Side-chain replacements in a minibinder for the NLRP1b CARD

The starting design is a helical minibinder of 92 residues, modelled against the CARD domain of mouse NACHT, LRR and PYD domains-containing protein 1b (NLRP1b), allele 1. It rests on the target mainly through its first and third helices.

Target sequence: HFMDQHREQLVARVTSVDPLLDKLHGLVLNEESYEAVRAENTNQDKMRKLFNLSRSWSRACKDLFYQALKETHPHLVMDLLEKS

Starting binder: SREEKEIAAFHEALEKLLEKVRKEGRKLGEKVKGGSKEKRAERIEKLAQIFIPQVLKIYRDILPSMVSPAGERFLANVVRSVIADEVAEYLS

Structure prediction before any mutation:
Amino acid sequence: HFMDQHREQLVARVTSVDPLLDKLHGLVLNEESYEAVRAENTNQDKMRKLFNLSRSWSRACKDLFYQALKETHPHLVMDLLEKS
Amino acid sequence: SREEKEIAAFHEALEKLLEKVRKEGRKLGEKVKGGSKEKRAERIEKLAQIFIPQVLKIYRDILPSMVSPAGERFLANVVRSVIADEVAEYLS
């Protein structure tokens, strides 16, 4: 899946993490997980926490994440698709 | 918790629906091979319109407290994206 292929680049380059989390809230992340990720101090640590949670995600959850990522970071997604 | 159970039920139902969406998307890829870009886009949207009401029903039934116009647009776009990606994968 896209998110698994590009884990390191996503951790390094996603900057608008809270808007991304807002799209996942209630659909992918329960309130506890949503708050736990938001509580991390840096974008990188937020993304690392999110990827750790993603180990249990179904393909449907990963599809939801991919759509949320396309909506919040369209240029990053386009760039990674072209280089893959 | 109740929220955890509702989200898990949503994921289970969504997973089953998206598998059907992917299967139909692959069939569409076979049918539109060699067609114009505009024709493929039109047929992708027609297929999406079959499944969008179904994903919205799952959303409204399982996560009624989360339902919003933004959430409905988001899930409609997930259906469109899954179909488009399956068609693109078949043609590549």

The binder's first helix runs from a target loop containing G26, L27 and N30 to a helical stretch that presents R59, A60, D63 and L64. Its third helix also meets the target's L27 and L64, along with Q67, A68, K70 and E71. Each round compares a variant with the baseline, meaning the best design so far. All structures and outcomes here are computed predictions about the interface, not measurements.

Round 1 combines H11M+L75T+V78L+S81Y, and the modelled interaction gets much weaker. On the first helix, H11 hydrogen bonds to the backbone of target L27. Methionine cannot keep that bond and lies against target A60, C61 and L64. On the third helix, L78 trades target Q67 for D63, Y81 gives up the serine's hydrogen bond to target K70, and T75 makes no lasting contact. The lost hydrogen bonds may matter, but the blame cannot be assigned to any one replacement.

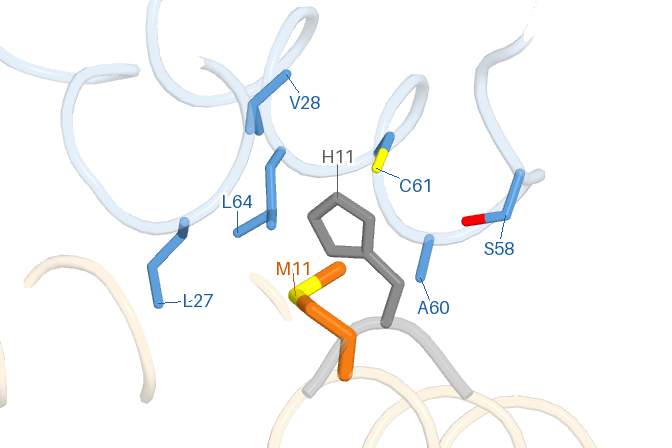
H11M beside target L27, A60, C61 and L64, with the old side chain in gray, the new one in orange and target residues in blue. Each close-up shows one of several predicted models, with close polar atoms joined by dashes; the text goes by what most predictions agree on, which may be fewer bonds.

Round 2 makes I7L, which strengthens the modelled interaction. Isoleucine at this first-helix position touches target G26 and N30, whereas leucine touches L27 and N30. The two are the same size, but leucine branches farther from the backbone, which may help it reach the hydrophobic side chain of target L27. I7L enters the baseline.

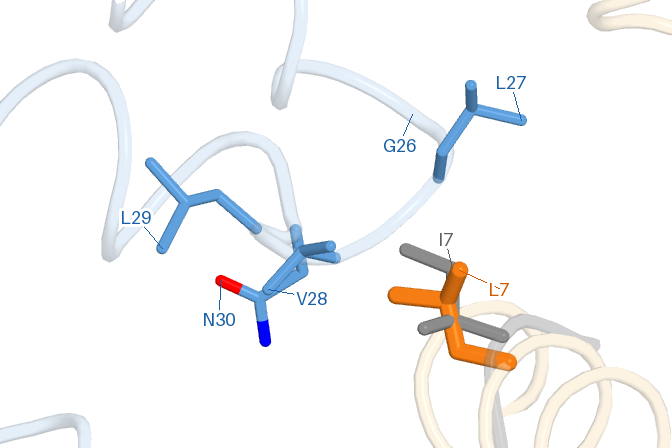
I7L next to the target loop from G26 to N30.

With L7F+F74M+N77H+D85Y in round 3, predicted strength stays about level. The binder's F7 spreads along the target loop from G26 to N30. On the third helix, M74 keeps target L27, L64 and A68 and adds K23 but loses Q67 and E71, while H77 meets target Q67 and Y85 only grazes R59. Gains and losses may cancel, and none of these replacements is kept.

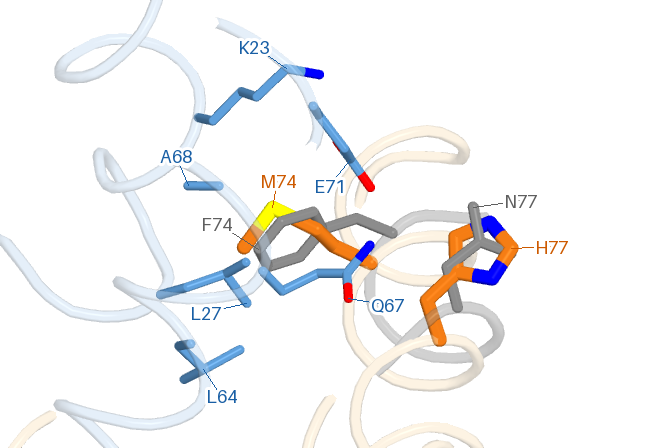
F74M and N77H with target K23, L27, L64, Q67, A68 and E71.

Round 4 tries R22Y and leaves the modelled interaction much as it was. The binder's R22, on the first helix, forms a salt bridge with target D63 but also sits near the positive charge of target R59. Tyrosine hydrogen bonds to both. Removing an attraction and a repulsion together seems an even trade, so R22 stays.

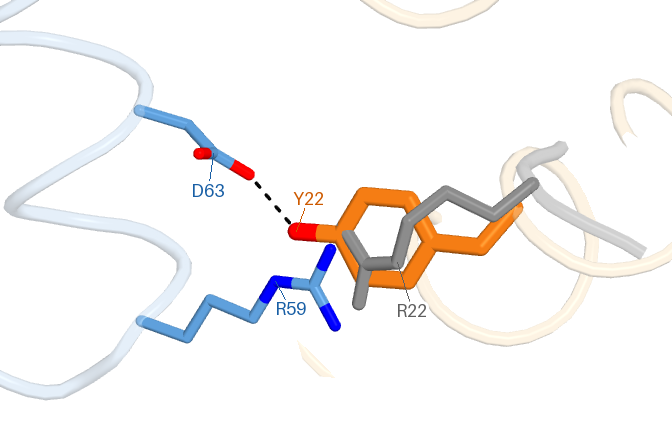
R22Y facing target R59 and D63.

In round 5, E4N+K5R+K33E+M66Q makes the modelled interaction stronger. The binder's N4 hydrogen bonds to target N30, which E4 only brushes in the baseline. In a binder loop, Q66 rests on target G26 just as methionine does, and positions 5 and 33 have no persistent target contact before or after. A salt bridge also appears between binder E19 and target R59. N4 is a plausible contributor, though it is not tested alone. All four replacements are carried forward.

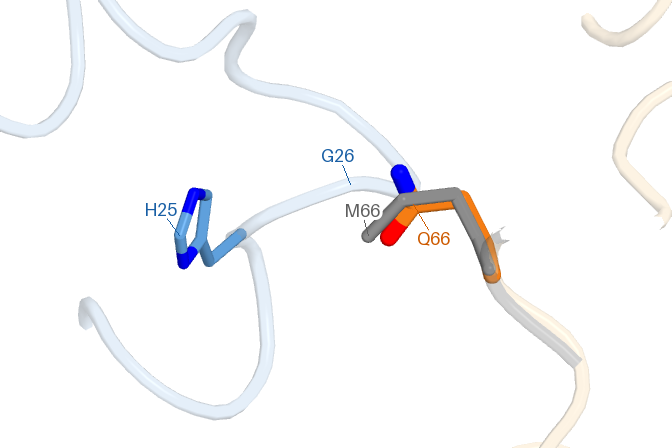
M66Q near target H25 and G26.

Round 6, N77A, brings no real change in the modelled interaction. Asparagine and alanine alike only skim target Q67 and E71 from the third helix, so the amide apparently adds little. The salt bridge from binder E19 to target R59 disappears without evident cost, which argues against it as the source of the previous gain. The baseline keeps N77.

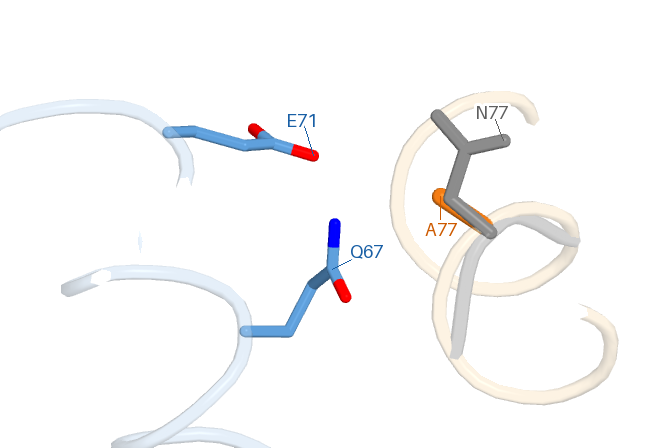
N77A alongside target Q67 and E71.

H11W follows in round 7, and the modelled interaction holds steady. Like histidine, tryptophan has a ring NH, and it preserves both the hydrogen bond to the backbone of target L27 and the contact with C61. Its larger ring also reaches target V28. There appears to be room for the bulk but little reward for it, and H11 remains.

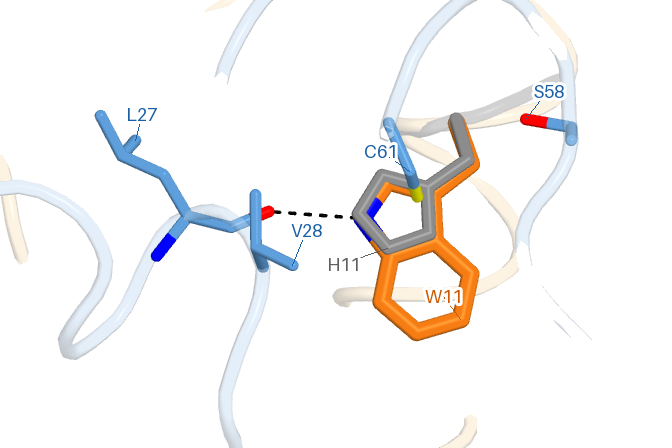
H11W with target L27, V28, S58 and C61.

Round 8 introduces L18F, and the modelled interaction gets slightly stronger. Leucine on the first helix touches target A60 and D63, and phenylalanine extends that footprint to L64. Nearby, binder H11 picks up target V28 and binder E15 gains a hydrogen bond to target S58, while the E19 salt bridge is lost. Fuller coverage of the hydrophobic patch could explain the small gain. F18 joins the baseline.

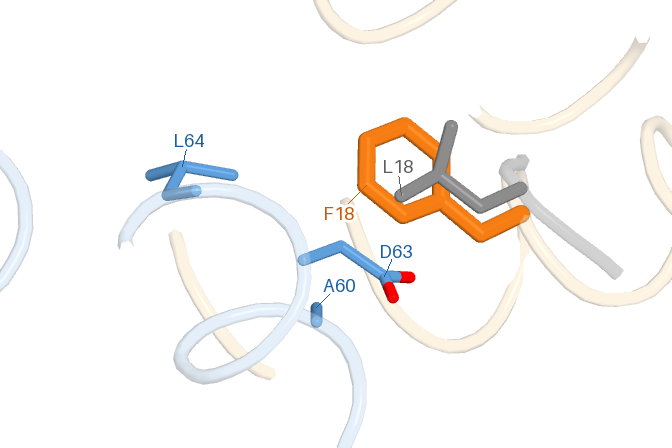
L18F against target A60, D63 and L64.

In round 9, V78Q weakens the modelled interaction. From the third helix, valine lies against target D63, L64 and Q67, but glutamine retains only Q67. A flexible polar amide is probably a poor cover for the surface around target L64. A new salt bridge from binder D85 to target K70 does not make up the difference, and the replacement is dropped.

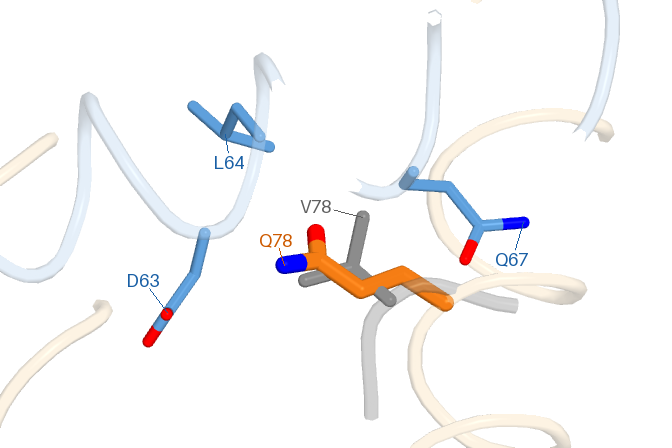
V78Q beside target D63, L64 and Q67.

Round 10 tests V78F at the same site, with essentially no effect on predicted strength. Phenylalanine touches target D63, L64 and Q67, as valine does. Set beside the glutamine result, this suggests that nonpolar character counts for more than size here. V78 stays in the baseline.

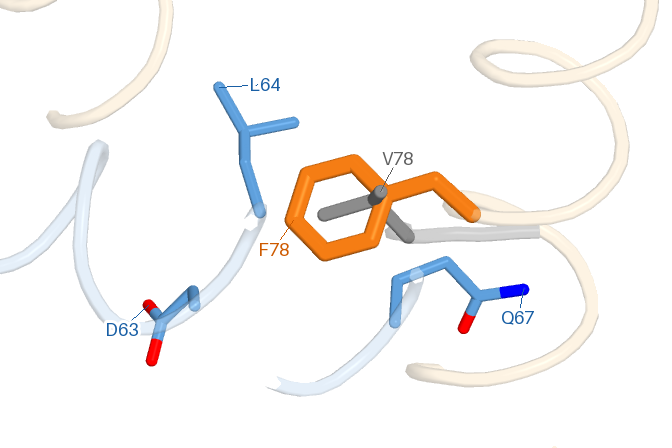
V78F beside target D63, L64 and Q67.

Round 11 makes F74N, and the modelled interaction becomes far weaker. The binder's F74 spans both parts of the site, touching L27 in the target loop and L64, Q67, A68 and E71 in the target helix. The smaller, polar asparagine makes only glancing contacts and no longer reaches L64 or A68. It likely leaves a hydrophobic hollow unfilled. F74 is retained.

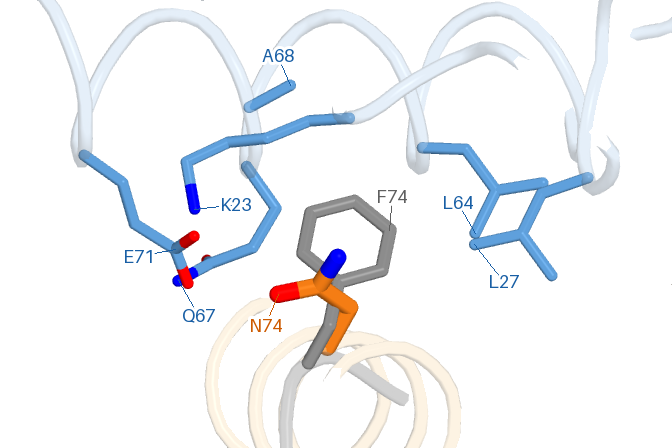
F74N among target K23, L27, L64, Q67, A68 and E71.

Round 12 restores a starting residue with L7I, and the modelled interaction is about the same. Isoleucine again touches target G26 in place of L27, and binder F18 loses contact with target D63 and L64. The contacts do not explain why the reversal costs so little after round 2. Leucine's advantage may depend on the surrounding sequence. The baseline keeps L7.

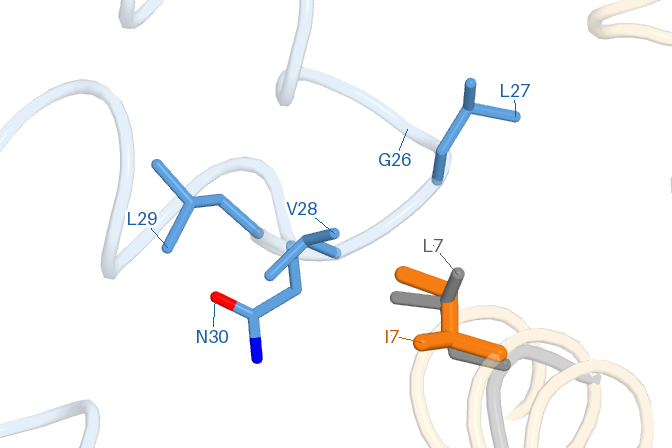
L7I along target residues G26 to N30.

L7I+H11N+F18L+Q66L, in round 13, also leaves predicted strength roughly unchanged. The binder's I7 loses target L27 but touches G26 and V28, L18 lets go of target L64, and L66 adds a contact with target L27. N11 still hydrogen bonds to the backbone of target L27, so an amide can apparently stand in for the histidine ring. Other effects may offset one another, and the set is not adopted.

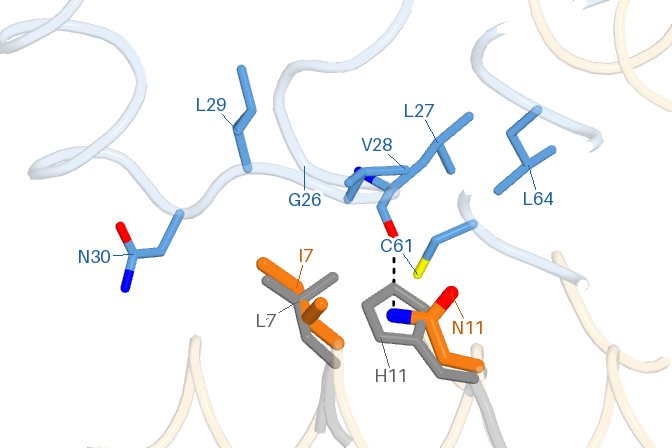
L7I and H11N with target G26 to N30, C61 and L64.

Round 14 tries S65P, and the modelled interaction hardly moves. This position lies in a binder loop, where neither serine nor proline makes sustained contact with the target. The loop seems to tolerate proline's restricted backbone without benefiting from it, so S65 stays.

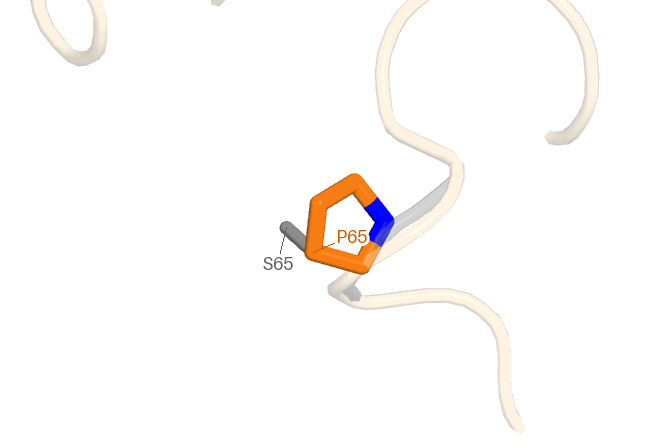
S65P, with no target residue close enough to be drawn.

After F10M in round 15, the modelled interaction is comparable to the baseline's. F10 reaches target L27 from the first helix, and methionine loses that contact. Binder L7, Y59 and F74 also surround L27, which may be why the loss is tolerated. The replacement is not carried forward.

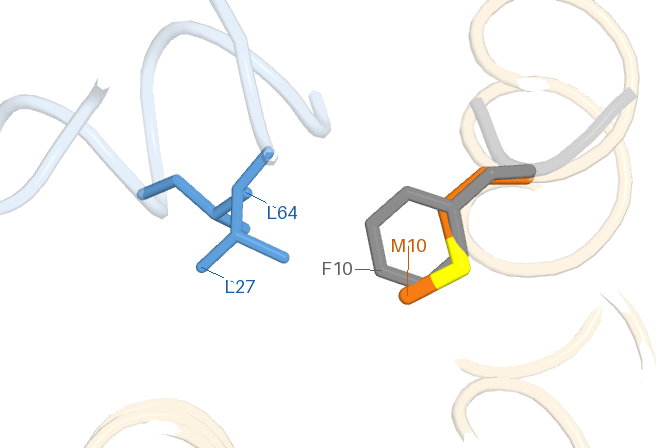
F10M near target L27 and L64.

Round 16 combines L7F+F74Y+N77H+D85W and gives a weaker modelled interaction. The binder's F7 again spreads over the target loop, H77 loosens the contact with target Q67, and W85 reaches target L81. Y74 keeps the phenylalanine's partners, adds target K23 and hydrogen bonds to the backbone of L64 and A68. Since F7 and H77 also appear in the neutral round 3, suspicion falls on burying the tyrosine hydroxyl or on the bulky W85, but the baselines differ and nothing isolates either. The baseline stands.

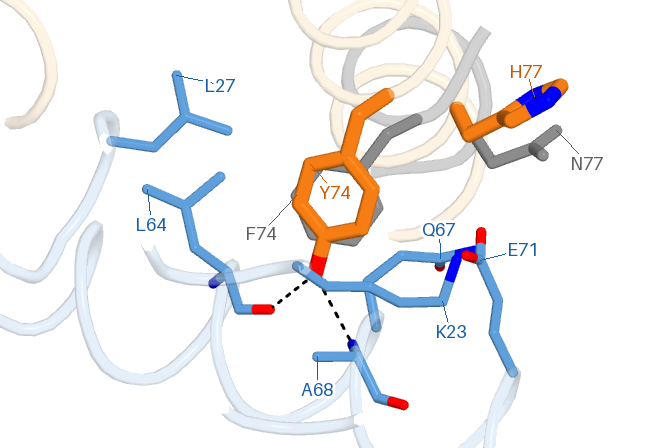
F74Y and N77H with target K23, L27, L64, Q67, A68 and E71.

In round 17, L14I makes little difference to predicted strength. Leucine on the first helix touches target L64, and isoleucine touches both L64 and A60, while the neighbouring binder E15 loses its hydrogen bonds to target S58 and the backbone of R59. Either aliphatic side chain appears to serve, and L14 is kept.

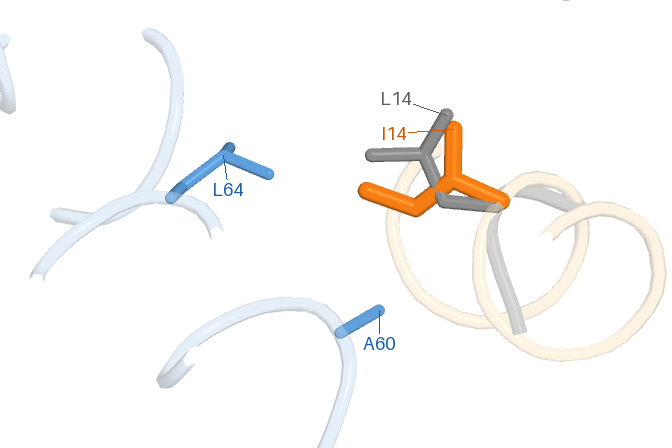
L14I next to target A60 and L64.

Round 18 makes F74L, and the modelled interaction remains about as strong. Leucine keeps target Q67 and A68 but loses L27, L64 and E71, while binder N77 gains a hydrogen bond to target E71. The contacts alone do not account for such a mild result. The contrast with asparagine, which is similar in size, suggests that this position needs hydrophobicity more than an aromatic ring. F74 stays.

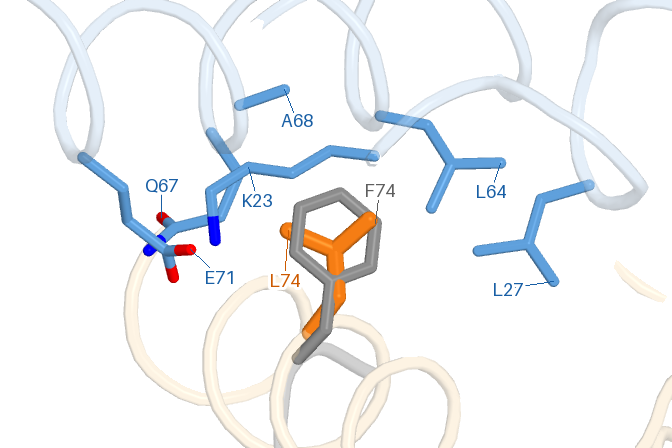
F74L among target K23, L27, L64, Q67, A68 and E71.

The best design overall is the baseline set in round 8, which carries E4N+K5R+I7L+L18F+K33E+M66Q. Its modelled interaction is far stronger than that of the starting design.

Final binder: SRENRELAAFHEALEKLFEKVRKEGRKLGEKVEGGSKEKRAERIEKLAQIFIPQVLKIYRDILPSQVSPAGERFLANVVRSVIADEVAEYLS

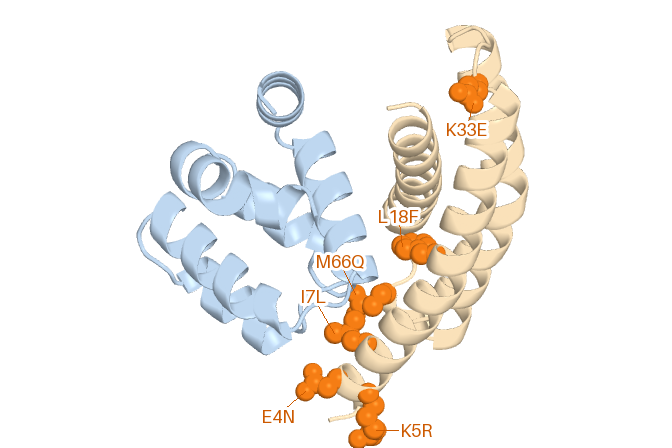
The final complex, with the target in pale blue, the binder in pale orange and the side chains that differ from the start as orange spheres.

Against this target, the predictions favor nonpolar cover over the target's L27, L64 and A68. The clearest evidence comes from the binder's third helix, where position 74 accepts phenylalanine or leucine and position 78 accepts valine or phenylalanine. On the first helix, phenylalanine has a slight edge at 18, either leucine or isoleucine suits 14, and leucine at 7 helps in one background but matches isoleucine in another.

Around that core, the favored design makes polar contacts. Binder position 11 hydrogen bonds to the backbone of target L27, a role that histidine, tryptophan and asparagine can all fill. Binder N4 pairs with target N30, E15 with the stretch from S58 to A60, and S81 with K70, although their separate contributions are untested. Arginine or tyrosine at binder position 22 can engage target D63, and positions 10, 65 and 77 tolerate the single replacements tried.

The main thing to avoid is a polar amide at binder position 74 or 78. Extra bulk and extra contacts are no guarantee of a stronger predicted interaction either, so the predictions favor keeping the centre hydrophobic and preserving the hydrogen bonds around it.